The target is a DUF835 domain-containing protein from a Euryarchaeota archaeon: MQMIEPSARNLGEAGHASDGLAFLVEEKRPKLSIEICEKFAEDGSNLMLVSRDPPSHVTDGTALEPRNSIWLTYMVGKDRMNPTAIGILMGEIKKFLEQNDRSVVLIDGLEYLISINTFDRMLQFVHQLRDVIVMSGAKMVIPIDTRTLGDREIALLERNLQVVIPGSRENDMIENLLQVPSREAIGLSNR

Our starting binder is a 64-residue miniprotein: MTEREREQERKRRILYALLEAFAARHGRDPDKEDDALEAIEGVVFFDDTVENFVEYLRRVFDGV

Predicted complex (target, then binder):
């Protein structure tokens, strides 16, 4: 039996400060999402990239160096995966998280996956993946163009994710991560 | 017990039989293929296709 669990005392000690976090970044293209991932990688996280476009097209001109990448495509080949294969995709992400102590997963292409698999199936996938991310202490970044979704769908996605809207001062954690002056510091408002 | 549960179990058996066949061709023990066994559960849970699992097995065992 390979699944001997640590004692409850050990679990409490190991987990008390470091739950993972999943971001929903509401933007047309994954610009801020890439910047967030670059900062996590600078801080030592291993990057997994799941993308609708060829991974090299996503990483060109960026500091991203994915340890693993998956191109969502109907083409067969190395590092490729059929976009209908979301059960297998979940397994590959879990494997990456198990093999790497500190991880960030960038899912660039949720709109594409929704168009192929339905919103309800992808909502279930995102919810289960979010739970895995939280328990592993990893980070997940999901860019989404909200113009592709109705208000109900947006609300359901936002419910269990940390919402990031580019330019919003409500996201001080992201501004601090990126080390850019807040809008308050450049004279737009006083606290 | 439910019709959905019976369908899922039939699907698990099909997927395991495919894993068993691929492992046998490569001289490997299907019960030690932890990654593939986990993939079976993902395919069942998300109602993924048998064809997608076969493509996964080809990638894992045949390097395609």
């Amino acid at each position: 039996m390979q699944m001997i669990e640590p004692s409850a005392r050990n679990l409490g000690e190991a987990g008390h400060a470091s739950d993972g976090l999943a971001f929903l970044v509401e933007e047309k293209r994954p610009k801020l999402s890439i910047e967030i991932c670059e900062k996590f990688a600078e801080d030592g996280s291993n990057l997994m990239l799941v993308s609708r476009d060829p991974p090299s097209h996503v990483t060109d001109g960026t500091a991203l160096e994915p340890r693993n990448s998956i191109w969502l495509t109907y083409m067969v080949g190395k590092d490729r995966m059929n976009p209908t294969a979301i059960g297998i995709l979940m397994g590959e992400i879990k494997k990456f998280l198990e093999q790497n102590d500190r991880s960030v997963v960038l899912i660039d292409g949720l709109e594409y996956l929704i168009s192929i698999n339905t919103f309800d199936r992808m909502l279930q996938f995102v919810h289960q993946l979010r739970d895995v991310i939280v328990m592993s202490g990893a980070k997940m970044v999901i860019p989404i163009d909200t113009r592709t979704l109705g208000d109900r769908e947006i609300a359901l996605l936002e419910r269990n994710l940390q919402v990031v809207i580019p330019g919003s001062r409500e996201n001080d954690m992201i501004e601090n991560l990126l080390q850019v002056p807040s809008r308050e510091a450049i004279g737009l408002s006083n606290r | 017990m439910t019709e959905r549960e019976r369908e899922q179990e039939r699907k698990r058996r099909i997927l395991y039989a495919l894993l068993e066949a691929f492992a046998a061709r490569h001289g490997r023990d299907p019960d030690k293929e932890d990654d593939a066994l986990e993939a079976i559960e993902g395919v069942v849970f998300f109602d993924d296709t048998v064809e997608n699992f076969v493509e996964y097995l080809r990638r894992v065992f045949d390097g395609v």

The site centers on a target helix carrying I86, G87, I88, M90, K94, K95 and E98, flanked by a loop and by another helix bearing R121, Q124, F125 and Q128. The binder meets it with helices 2 and 3 and the loop between them. Every residue numbered above 64 belongs to the target, and every mutation is in the binder. All structures and binding outcomes here are computed, and none has been measured.

## Step 1

We begin with D34S/V43F/F45D, which is far less likely to bind, by the model. No reliable complex emerges. In helix 2, V43 lay against target I88 and F45 against Q124, while D34 had no steady partner. Phenylalanine may be too bulky at 43, but we cannot separate the three mutations.

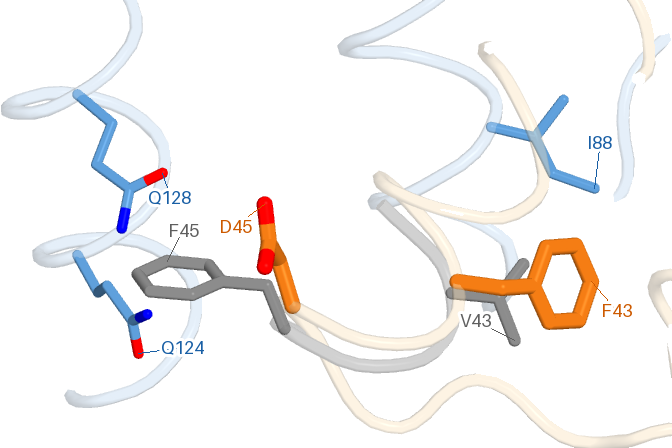
V43F and F45D near target I88, Q124 and Q128, with old side chains gray, new ones orange and target residues blue. Here and below, any dashes link polar atoms that lie close in one sampled model; the text goes by what most predictions agree on, which may be fewer bonds.

## Step 2

D34T/F46V ranks far worse, again without a dependable pose. Binder F46 nestles among target I86, G87, M90, Q124, F125 and Q128, and its backbone hydrogen-bonds to R121. Valine probably cannot fill that space, though D34T may contribute.

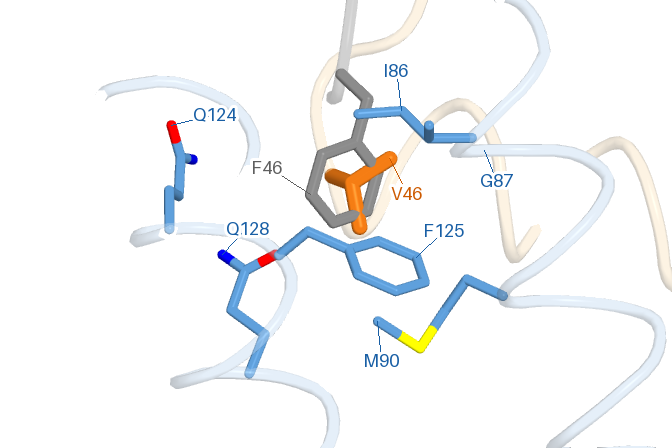
F46V among target I86, G87, M90, Q124, F125 and Q128.

## Step 3

With E38D/D48K, we expect a much weaker binder, and the model cannot place it confidently. E38 formed a salt bridge with target K94, which a shorter aspartate might miss. D48, in the binder's loop, accepted hydrogen bonds from the backbone of G87 and I88. Lysine's side chain cannot do that.

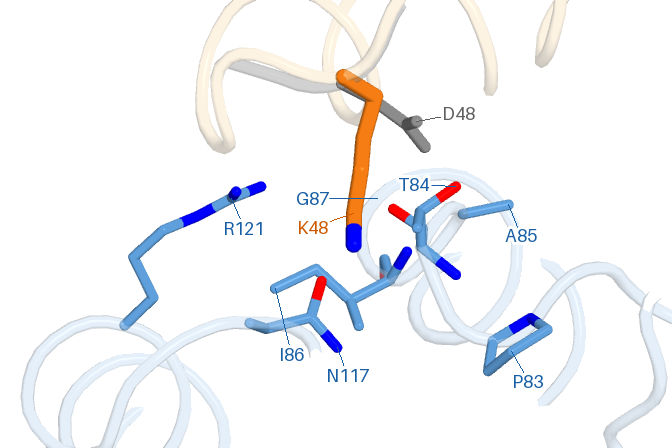
D48K, laid onto the earlier design's pose, near target A85, I86 and G87.

## Step 4

E38M/G42S is predicted to bind more weakly. Methionine still touches target K94 but gives up the salt bridge. Serine, one turn along helix 2, settles against G87 and M90, where glycine only grazed G87. The lost charge pair or a hydroxyl on a greasy surface could be responsible.

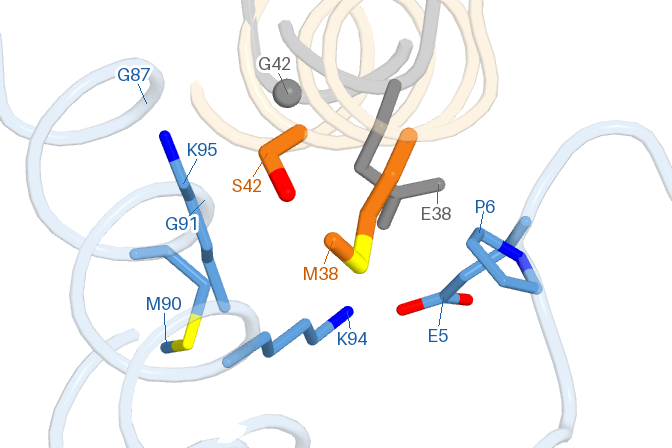
E38M and G42S near target G87, M90, K94 and K95.

## Step 5

E38R ranks better and becomes the working design. The bridge to target K94 gives way to one with E98, and arginine's long stem lies along G91 and K95. Elsewhere, binder F45 slips off Q124. This stretch of target offers both charges, and reaching its acid appears to be the better arrangement.

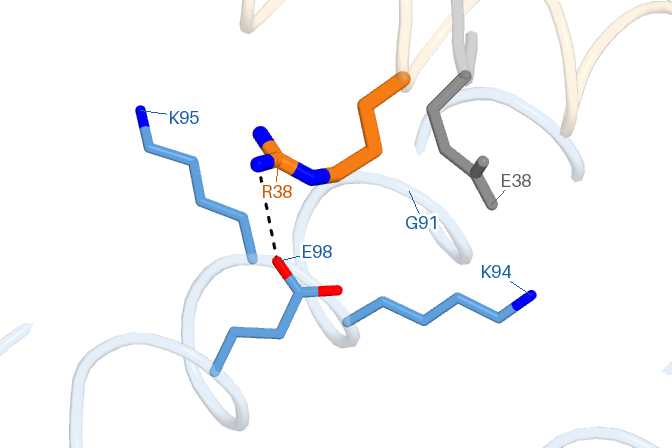
E38R beside target G91, K94, K95 and E98.

## Step 6

Next comes R38M/F45W/R59P, expected to be a far weaker binder. Methionine rests on target G91 and K94 but cannot pair with E98. Tryptophan hydrogen-bonds to Q128, which F45 had leaned on. R59 only brushed the target's loop, but proline there may disrupt helix 3, so we have more than one suspect.

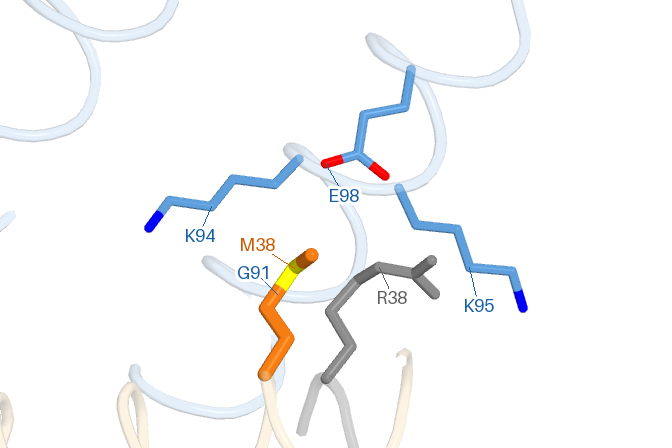
R38M beside target G91, K94, K95 and E98.

## Step 7

For R38A/V43F/N52D, predicted binding falls sharply, and no trustworthy pose remains. Alanine cannot reach target E98, and aspartate puts a charge where N52, in helix 3, hydrogen-bonded to T84. V43F has now featured in both this result and step 1, which suggests crowding at I88 without proving it.

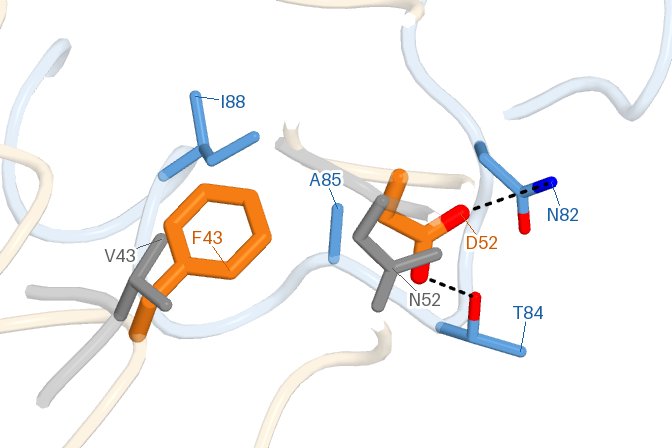
N52D and V43F near target N82, T84, A85 and I88.

## Step 8

D35A/G42D ranks much worse. Alanine abandons the salt bridge to target K95, and binder F46 loses its backbone bond to R121. New bridges do form, from binder D42 to K94 and from binder D47 to R121. But D42 also presses a charge against G87 and M90, and shedding its water there may be costly.

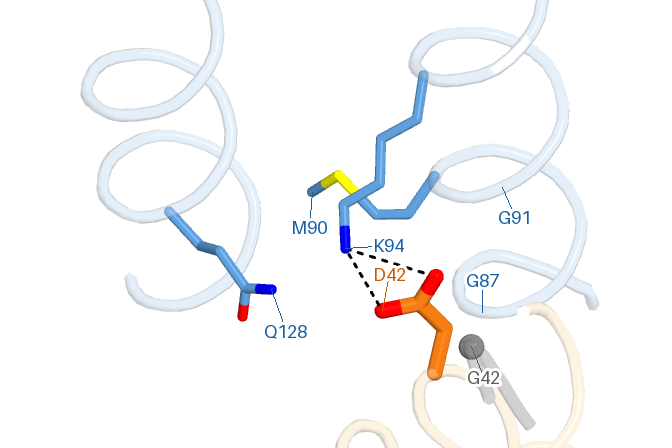
G42D near target G87, M90 and K94.

## Step 9

G42L/V43T/F45Q leaves predicted binding about the same, so we keep the working design. Leucine covers target G87 and M90, and glutamine hydrogen-bonds to Q128. Meanwhile, threonine hardly reaches I88, and binder R38 lifts off G91 and K95. Gains and losses may be cancelling.

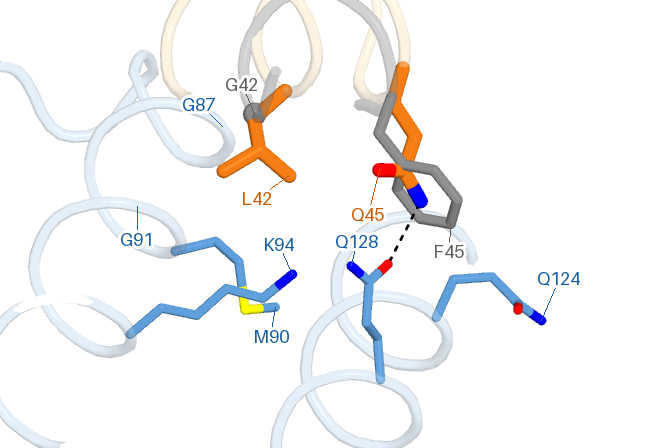
G42L and F45Q near target G87, M90, Q124 and Q128.

## Step 10

By the model, F46R/D47E/R59Q is much less likely to bind. It finds no convincing pose. Binder D47 and R59 made only glancing contacts, so suspicion falls on F46R, which would put a charge among target I86, M90 and F125, close to the positive R121.

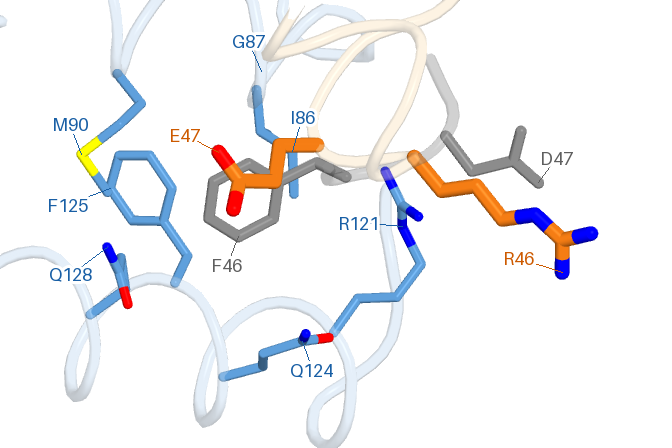
F46R and D47E, laid onto the earlier design's pose, near target I86, M90, R121 and F125.

## Step 11

G42Q is expected to be a weaker binder. Glutamine contacts target G87 and M90, as leucine did, and R38 again leaves G91 and K95. Binder D48 gains a bond to the I86 backbone. Since this mutation stands alone, we can infer that filling the space is not enough, and that a polar amide suits it poorly.

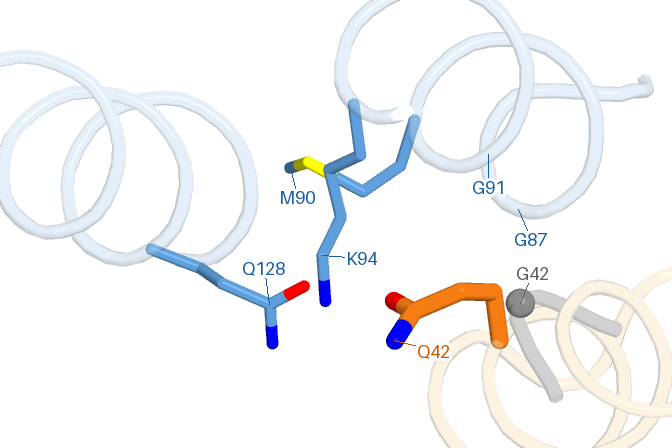
G42Q against target G87 and M90.

## Step 12

F46Y/D48E/R59E ranks worse. Tyrosine keeps most of phenylalanine's neighbors and hydrogen-bonds to target Q128, but loses M90. Glutamate at 48 preserves the backbone bonds to G87 and I88, while position 59 stays peripheral. The pose survives these substitutions, though less hydrophobic packing at 46 may be a price.

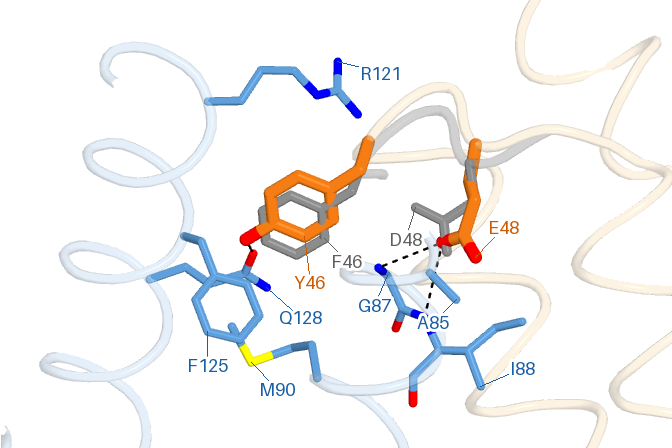
F46Y and D48E near target G87, I88, M90, F125 and Q128.

## Step 13

D35E/R38F/V64L is predicted to bind far more weakly. E35 retains the bridge to target K95 but comes close to the like-charged E92. Phenylalanine lies across K94, K95 and E98 with no charge to offer, and the binder's last residue loses its hold on V76. Poorer charge matching is a plausible cause.

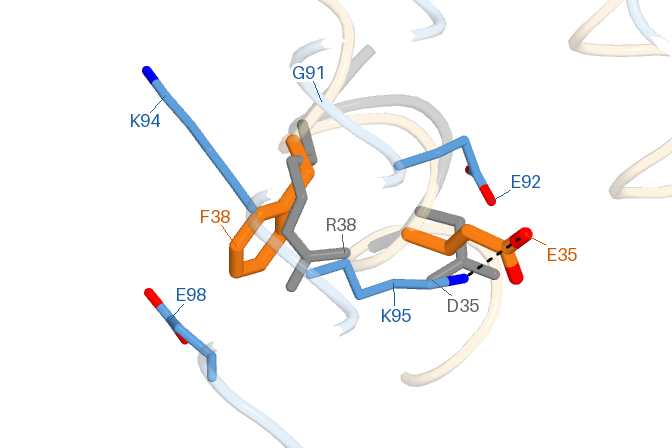
R38F and D35E near target E92, K94, K95 and E98.

## Step 14

G42L/E55R is more likely to bind, by the model, and we carry both mutations forward. Leucine covers target G87 and M90, this time with V43 intact. In helix 3, R55 rests on V76, which glutamate scarcely reached. The shifts at R38 and D48 match those in step 11, so the difference probably lies in leucine's hydrophobicity, the new arginine, or both.

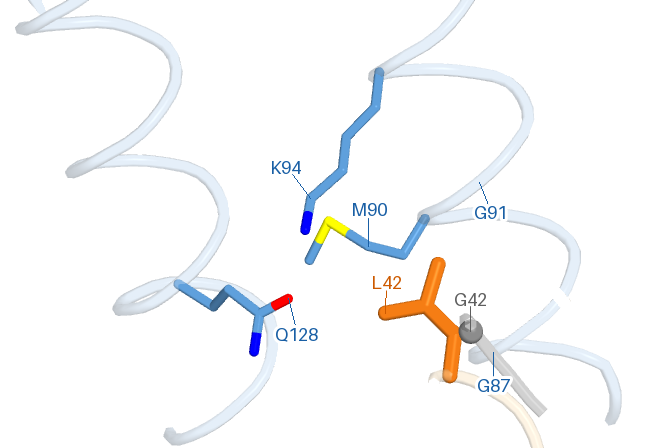
G42L against target G87 and M90.

## Step 15

F45D ranks about level, and the working design stays. By now the ring only skims target Q124 and Q128, and with aspartate the binder's backbone hydrogen-bonds to Q124. Position 45 looks tolerant, which hints that the trouble in step 1 came from the other mutations.

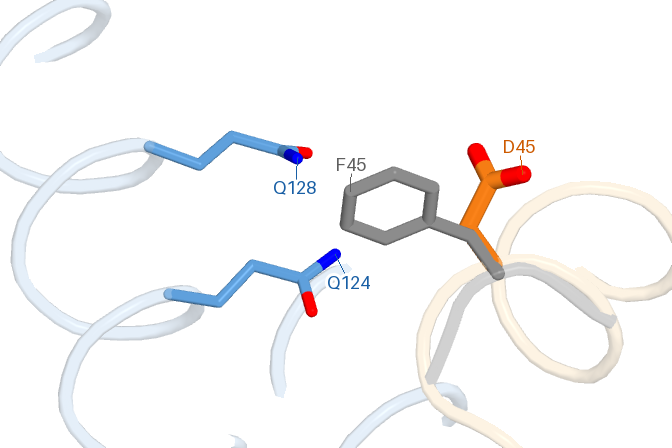
F45D beside target Q124 and Q128.

## Step 16

T2S/T49S/N52Q is predicted to bind more tightly and becomes the working design. Positions 2 and 49, both in binder loops, have no steady target contact before or after. Q52 stays on A85 and exchanges the hydrogen bond to T84 for packing against N82. These contacts do not clearly explain the gain.

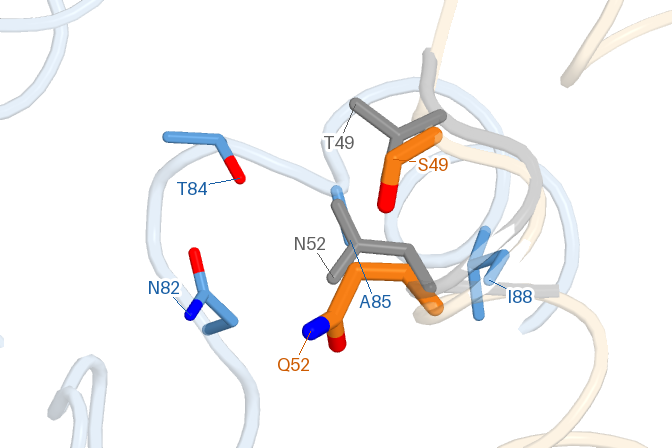
N52Q and T49S near target N82, T84, A85 and I88.

## What the target wants

The best design overall carries T2S/E38R/G42L/T49S/N52Q/E55R: MSEREREQERKRRILYALLEAFAARHGRDPDKEDDALRAIELVVFFDDSVEQFVRYLRRVFDGV

It ranks far better than the start, and its predicted interface is confident.

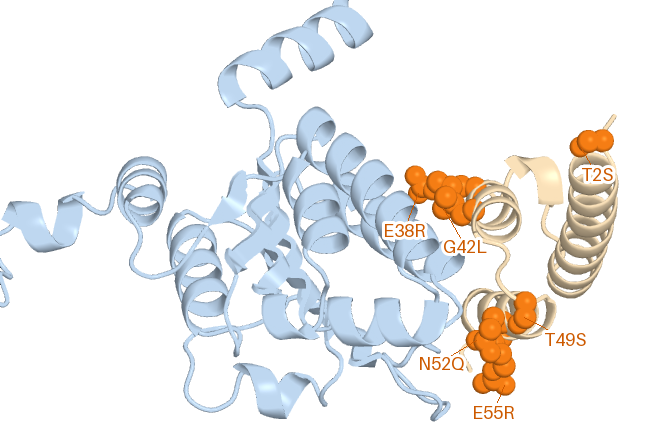
The final complex, with the target pale blue, the binder pale orange and side chains that differ from the start as orange spheres.

The predictions favor a hydrophobic center on the binder: F46 between the target's helices, leucine at 42 over G87 and M90, and V43 and Y56 against I88. Beside it, they favor an acid at 48 to accept hydrogen bonds from the backbone of target residues 86 to 88.

At the charged edge, they favor D35 facing target K95 and arginine at 38 reaching E98, the one gain isolated by a single mutation. Q52 and R55 contact the target's loop in the best design, though neither was tested alone. Position 45 is forgiving.

They argue against polar or charged side chains at 42, a bulky ring at 43, uncharged residues at 38, lysine at 48, and replacing F46. Most of those warnings come from combined mutations, so they remain inferences.